# Interface mutations in a minibinder against a bacterial PLD phosphodiesterase domain-containing protein

The starting design is an 82-residue helical minibinder that lays helices 2 and 3 across the strands and adjoining loops of its target, a bacterial PLD phosphodiesterase domain-containing protein. All structures and binding outcomes here come from computation, not measurement.

Target sequence: MRKFISQNETIFKRIEALEQNQLTTNTNIDKIFKALESKDHLQQQGIFFNGQIFDAHKFVSDLIRKAQNNIVLIDNYIDDSTLTLFQKNQNVSVTIYTYSISKTLKLDLEKYNQQYKKIEIKTNKNFHDRFLIIDDKEIYLIGASLKDLGKKVFGFSLLKDIDVNFYKKLTA

Starting binder sequence: SRQAKLLATVKAQIRLARIGKKNGGLTPAQQREYFELYRLMKKYTEGNQKLHHKVWSFLMRMFNEDVPEEGVEEILEAVANS

Co-folded model of the target and the binder:
């Protein structure tokens, strides 16, 4: 207990020192943290806090744009703003698994599919987490629905030890 | 112990996530504090990717949703028993 409390104290004191230093270089430190995460193209996880609207949209848009073959989204809560994100890549197939398809969503999908490369939406109630799967190669576990980009904390985690086809057994 | 350090780290992250949810975000200083705690959480979950992602997913829920105290107790027990 005492070692544990002392270790926590040391952690918080280190963060406190960083805060004091950053009062003088605050903007530059934020840029450095973002650059370190962006420079590492092997970045496994990241977090966009409330108000980072541009950064969160850019991150997701870049994932969508880099797809060469297909995208699978598993997200129980989607709307037309979710569909609009996939407009950024008209060269790949897109399949969305969601909890249910409302009449409004069905109409929005029909209108979208008249104008853009078709998105297929399927129902599945077996998921509690959200996934964005790129080219059957990369699984991104995401912490908020894509419709909430910039409105909520958006975390992501690139999963390395999971079979990218795991969802097919749960969606079949 | 490693489990004790992880437990303390996760508890500190939970406190920050509650602050973030209540206040509609974290200040830049609190965000940096969270990143340091996240790095420690990664360190202490090294070699246990299932636990790591379970904790990470739970913390993202804490930022955005009203998570009942039973859920908090469950995650802390999972950490303590890891």
């Amino acid at each position: 207990m005492r070692k544990f409390i002392s270790q926590n104290e040391t952690i918080f004191k280190r963060i406190e020192a960083l805060e004091q230093n950053q009062l003088t270089t605050n903007t530059n430190i934020d840029k450095i943290f973002k650059a370190l995460e962006s420079k590492d193209h092997l970045q496994q996880q990241g977090i966009f806090f409330n108000g980072q609207i541009f950064d969160a949209h850019k991150f997701v848009s870049d994932l969508i744009r880099k797809a060469q073959n297909n995208i699978v989204l598993i997200d129980n809560y989607i709307d037309d703003s979710t569909l609009t994100l996939f407009q950024k890549n008209q060269n790949v197939s897109v399949t969305i698994y969601t909890y249910s398809i409302s009449k409004t969503l069905k109409l929005d999908l029909e209108k979208y599919n008249q104008q853009y490369k078709k998105i297929e939406i399927k129902t599945n109630k077996n998921f509690h987490d959200r996934f964005l799967i790129i080219d059957d190669k990369e699984i991104y576990l995401i912490g908020a629905s894509l419709k909430d980009l910039g409105k909520k904390v958006f975390g992501f985690s690139l999963l390395k030890d999971i079979d990218v086809n795991f969802y097919k057994k749960l969606t079949a | 112990s490693r489990q004790a350090k992880l437990l303390a780290t996760v508890k500190a992250q939970i406190r920050l996530a509650r602050i973030g949810k209540k206040n509609g975000g974290l200040t830049p200083a609190q965000q940096r504090e969270y990143f340091e705690l996240y790095r420690l959480m990664k360190k202490y979950t090294e070699g246990n990717q299932k636990l790591h992602h379970k904790v990470w997913s739970f913390l993202m829920r804490m930022f955005n949703e009203d998570v009942p105290e039973e859920g908090v107790e469950e995650i802390l027990e999972a950490v303590a028993n890891s």

Binder residues L26, Q31, Y34 and F63 gather around target F49, while binder Y38 and H52 hydrogen-bond to target Q45. On helix 3, W56 lies across target L141 and G155 to S157, and N64 bonds to the backbone of target V153. Each candidate is one binder mutation applied to, and compared with, the best design so far, called the incumbent.

## Helix 2 beside target F49

F35R replaces a phenylalanine that only grazes target I47. Predicted affinity is higher than for the starting design, and this candidate becomes the incumbent. In a shifted pose, the arginine rests against target F49 and hydrogen-bonds to target Q52. A long side chain with a polar tip probably suits this mixed aromatic and polar patch.

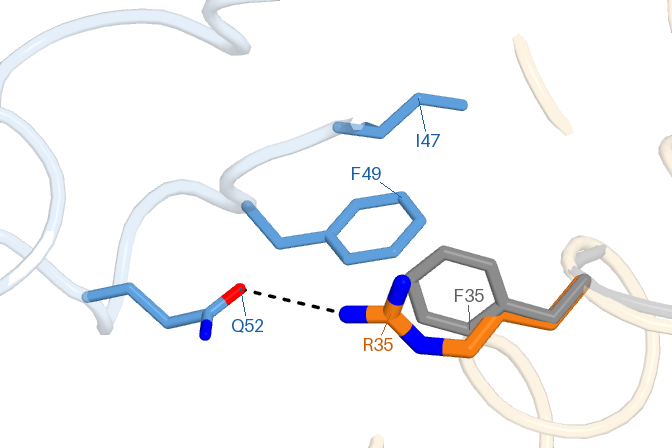
F35R beside target I47, F49 and Q52, with the earlier binder overlaid on the new pose, the old side chain gray, the new one orange and target residues blue. Throughout, dashed lines are the polar contacts of just the one model drawn; the text counts only contacts that most of the models share.

Q31G removes a side chain that lies against target F49. For this variant, computed affinity declines sharply, and the glutamine stays. The binder cannot be placed reliably, so no new contacts can be described. Lost packing and the tendency of glycine to destabilize helices are both plausible causes.

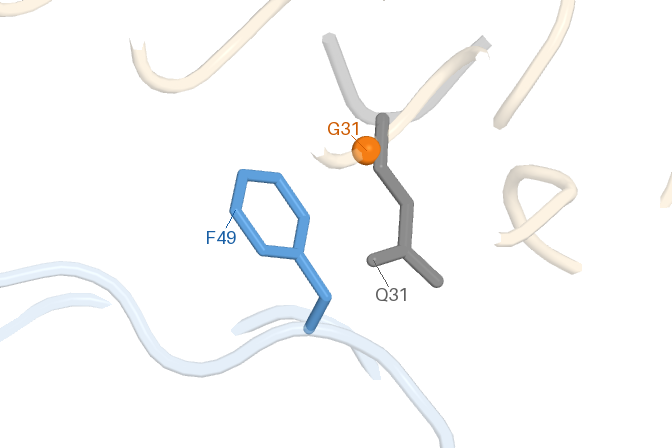
Q31G with target F49.

## Helix 3 over the strands, and helix 4

W56L exchanges the tryptophan covering target L141 to G143, G155 and F156 for leucine. The candidate is predicted to engage the target about as strongly as the incumbent and is not retained. Leucine keeps only target L141, but the binder moves, and its Y38 and K42 gain hydrogen bonds to the target backbone. These may offset the lost contacts.

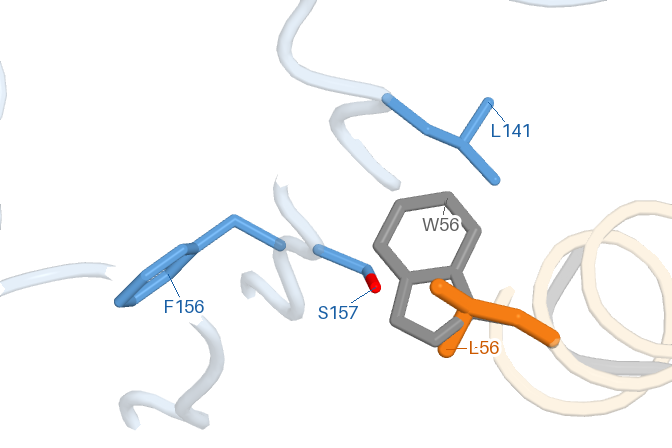
W56L, overlaid on the new pose, with target L141, F156 and S157.

N81I alters a helix 4 residue with no persistent target contact. The binder is expected to hold the target about as tightly, and the incumbent stands. Although the pose shifts, isoleucine also stays clear of the target, which probably explains the neutral result.

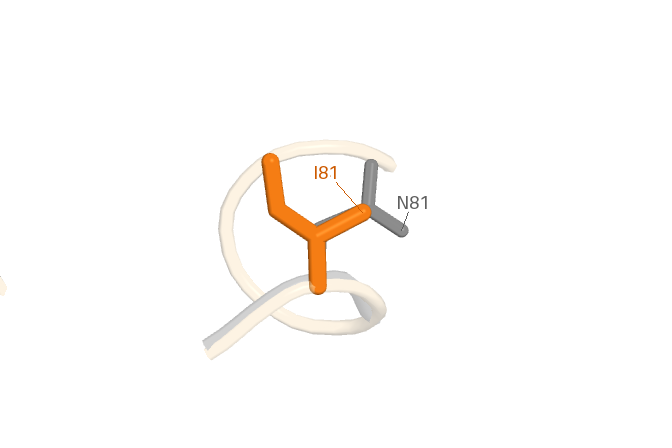
N81I, overlaid on the new pose, with no target residue near enough to draw.

## Helix 2 along target Q45 to F49

K42M replaces a lysine in marginal contact with target Q45. Modelled affinity is similar, so the lysine remains. Methionine settles against target Q45 and S157, and binder Y38 finds the target backbone, but binder Y38 and H52 lose their hydrogen bonds to target Q45. The gains and losses appear to cancel.

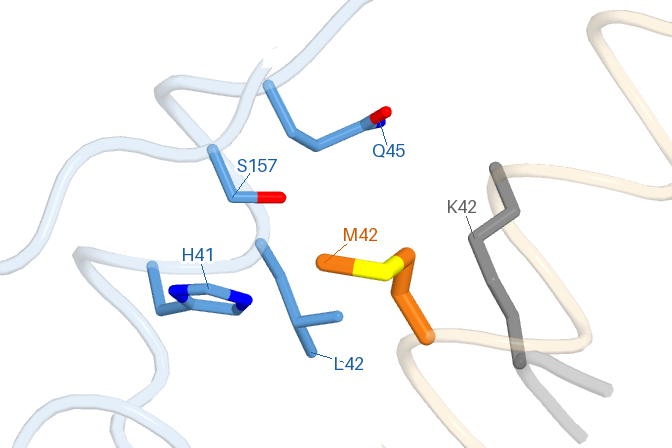
K42M with target H41, L42, Q45 and S157.

Y38M replaces a tyrosine that hydrogen-bonds to target Q45 and lies against both it and target I47. Predicted affinity improves greatly, making this the incumbent. Methionine contacts the same residues, with a hydrogen bond to target Q45 now made through its backbone. The binder resettles, and its S57 bonds to target D129. A flexible nonpolar chain may allow better seating than the rigid ring does.

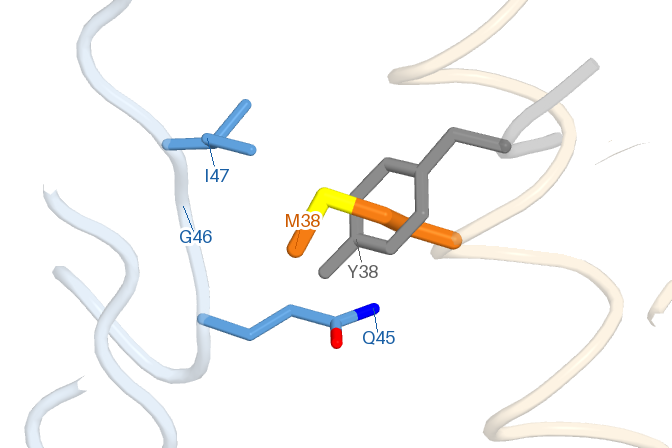
Y38M with target Q45, G46 and I47.

M38V changes that methionine, which rests on target Q45 and I47, to valine. In the model, this candidate engages the target less strongly than the incumbent and is set aside. Valine makes no lasting contact, and binder W56 loses target L141 to G143. The short, branched side chain probably lacks the necessary reach.

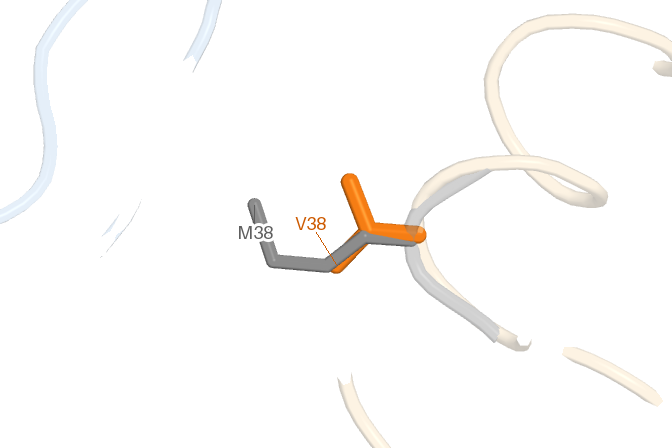
M38V, overlaid on the new pose, with no target residue within drawing range.

R39P substitutes proline for an arginine that brushes target Q45. Binding is expected to be about as tight, and the mutation is not carried forward. Proline has no stable target contact, suggesting that the arginine contributes little. Proline usually strains a helix, but no such cost is evident in this prediction.

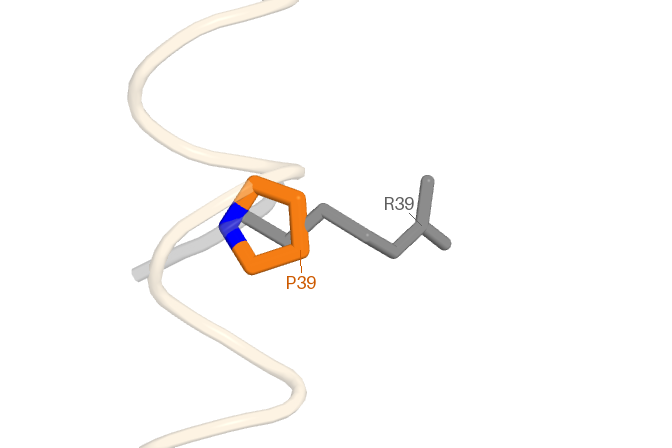
R39P, overlaid on the new pose, with no target residue close enough to show.

K42S shortens the lysine at the edge of target Q44 and Q45. Computed affinity is similar to that of the incumbent, which is kept. The pose adjusts and serine hydrogen-bonds to target Q45. This bond may gain little over the bonds both groups could make with water.

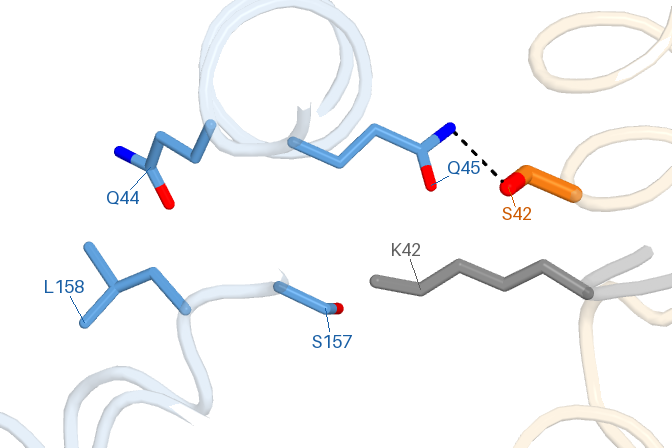
K42S with target Q44, Q45, S157 and L158.

Q31I places isoleucine where glutamine meets target F49. Predicted affinity declines steeply, and the candidate is dropped. Isoleucine still reaches target F49, but in the shifted pose binder Y34 leaves target I47, binder R35 loses its bond to that residue's backbone, and binder M38 loses packing against target Q45. Branching near the backbone may disturb the seating of helix 2.

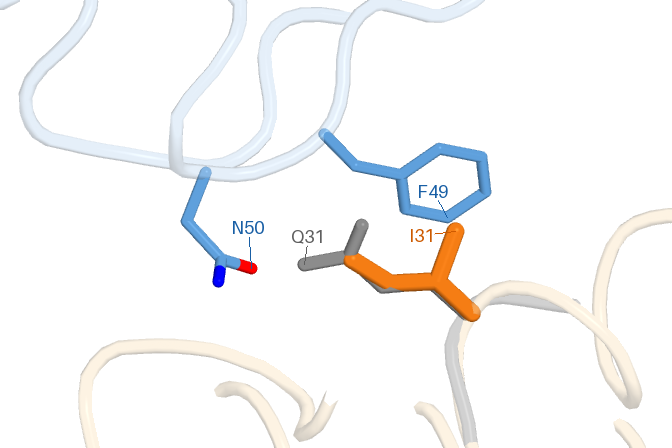
Q31I, overlaid on the new pose, with target F49 and N50.

## Helix 3 and the preceding loop

W56V replaces the tryptophan, which now spans target L141 to G143 and G155 to S157. The candidate is predicted to engage the target far less strongly, so the incumbent stays. Valine reaches only target L141. Leucine has the same limited contact in an earlier background, but valine is smaller, favors helices less and brings no new hydrogen bonds elsewhere, which may explain the difference.

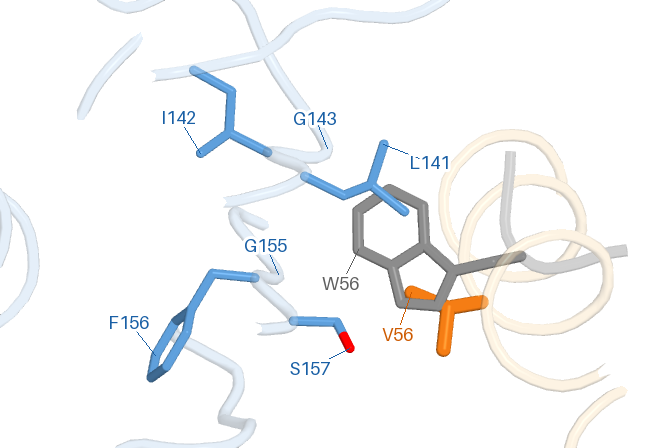
W56V with target L141 to G143 and G155 to S157.

W56F puts phenylalanine in place of the same tryptophan on the same patch. The binder is expected to hold the target much more tightly, and this candidate becomes the incumbent. Phenylalanine preserves the whole footprint, while a change in pose brings binder K42 into hydrogen bonds with target S157 and the backbones of target Q44 and L158. Glycines leave a shallow surface suited to a flat ring, and the smaller ring probably fits it better.

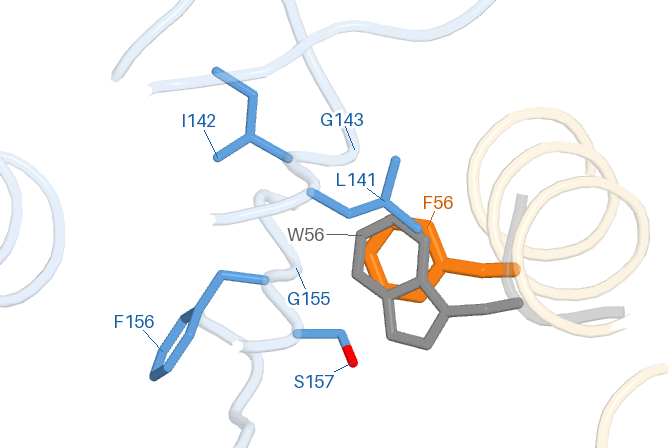
W56F with target L141 to G143 and G155 to S157.

N64M replaces an asparagine that contacts target K152 and V153 and hydrogen-bonds to the latter's backbone. Modelled affinity is far lower, and the asparagine is retained. Methionine touches only target K152, and the altered pose breaks the salt bridge between binder E46 and target K160. Loss of the amide's backbone bond is a likely cause.

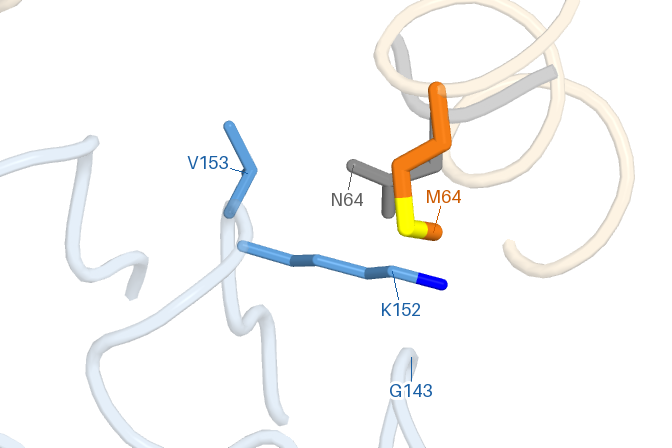
N64M, overlaid on the new pose, with target G143, K152 and V153.

E46D shortens the acidic loop residue paired with target K160. Predicted affinity holds steady, leaving the incumbent in place. Aspartate forms the same salt bridge, so the loop and the flexible lysine apparently accommodate either length.

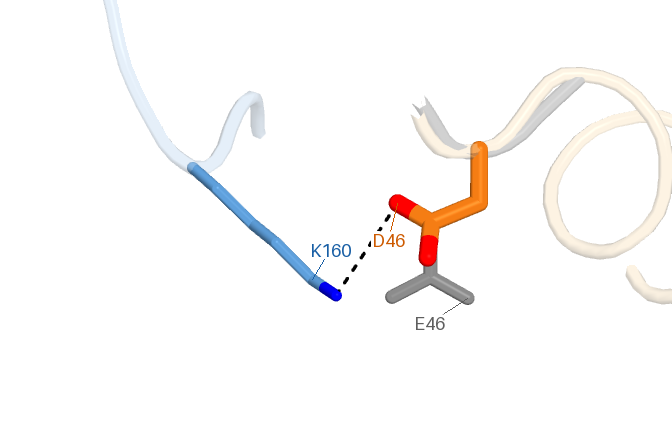
E46D, overlaid on the new pose, with target K160.

N64V substitutes valine for the asparagine that adjoins target K152 and bonds to the backbone of target V153. This candidate is computed to engage the target much less strongly and is discarded. Valine only skims target K152, and the salt bridge from binder E46 disappears again. Neither nonpolar replacement can supply the amide's hydrogen bond, which supports an anchoring role for it.

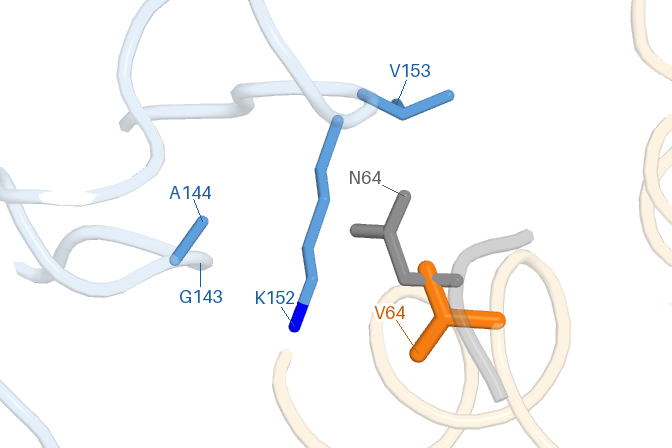
N64V with target G143, A144, K152 and V153.

H53I replaces a histidine lying among target F131, L141 and L159. The mutation is expected to tighten binding and joins the incumbent. Isoleucine keeps those contacts and adds target D129, while binder Q49 meets target L159. This largely hydrophobic patch probably prefers an aliphatic group to a polar imidazole.

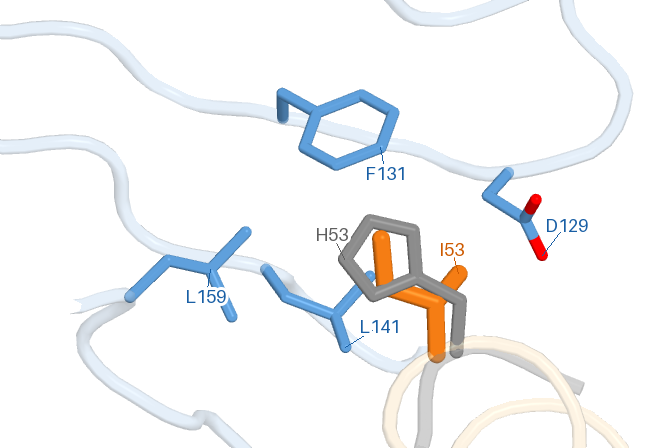
H53I with target D129, F131, L141 and L159.

## The C-terminal part of helix 2

M41F changes a methionine that has no sustained contact with the target. Predicted affinity is far lower, and the incumbent stands. Phenylalanine also stays off the target, yet the pose shifts, separating binder Y34 from target F49 and binder R35 from target I47. Binder E46 also approaches the like charge of target D161. The effect seems indirect, perhaps arising from altered packing within the binder.

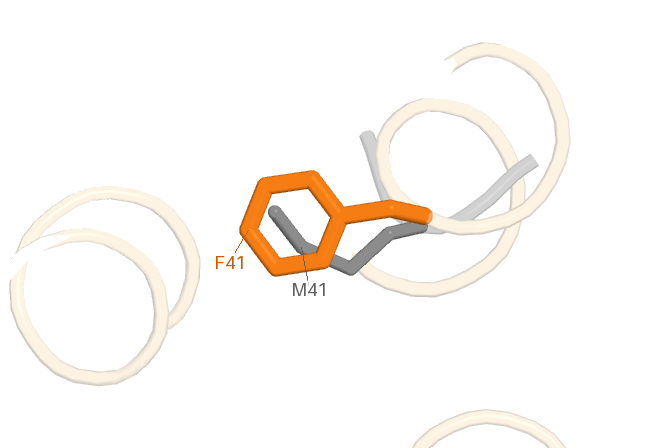
M41F, overlaid on the new pose, with no target residue near enough to appear.

R39K exchanges the arginine at the fringe of target Q45 for lysine. Computed affinity holds steady, and the arginine is kept. Lysine offers the same charge and the same faint contact, consistent with a peripheral role for this position.

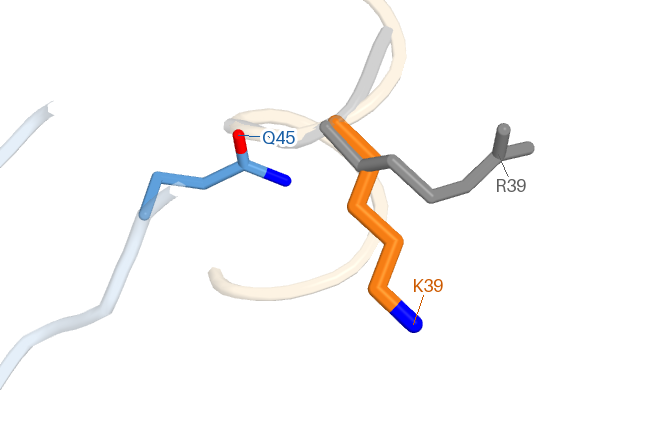
R39K with target Q45.

## The complete interface

The best design in the series is F35R+Y38M+H53I+W56F. Its predicted binding is far stronger than that of the starting design, and its interface is modelled with confidence.

Final binder sequence: SRQAKLLATVKAQIRLARIGKKNGGLTPAQQREYRELMRLMKKYTEGNQKLHIKVFSFLMRMFNEDVPEEGVEEILEAVANS

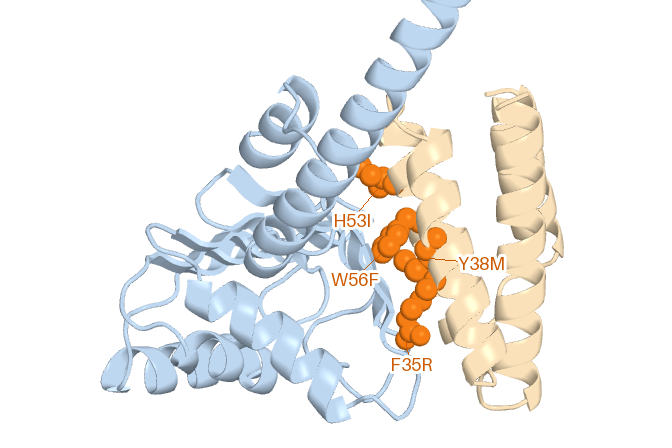
The final complex, with the target pale blue, the binder pale orange and side chains that differ from the start shown as orange spheres.

Along target Q45 to Q52, the predictions favor long, flexible side chains on binder helix 2: glutamine at 31 against target F49, arginine at 35 bonding to target Q52 and the I47 backbone, and methionine at 38 across target Q45 to I47. Binder L26, Y34 and F63 complete the cluster around target F49, although no candidate tests them.

On helix 3, they favor isoleucine at 53 for the hydrophobic patch around target F131, phenylalanine at 56 over target G143 and G155, and asparagine at 64 for its bond to the target V153 backbone. Binder positions 39 and 81 tolerate the substitutions tried, and 46 accepts either acid. Binder position 42 also appears tolerant, but is tested only before its lysine gains the hydrogen bonds of the final pose.

The predictions disfavor glycine or isoleucine at binder position 31, valine at 38 or 56, nonpolar replacements at 64, and phenylalanine at 41, even though that last position lies outside the contact surface.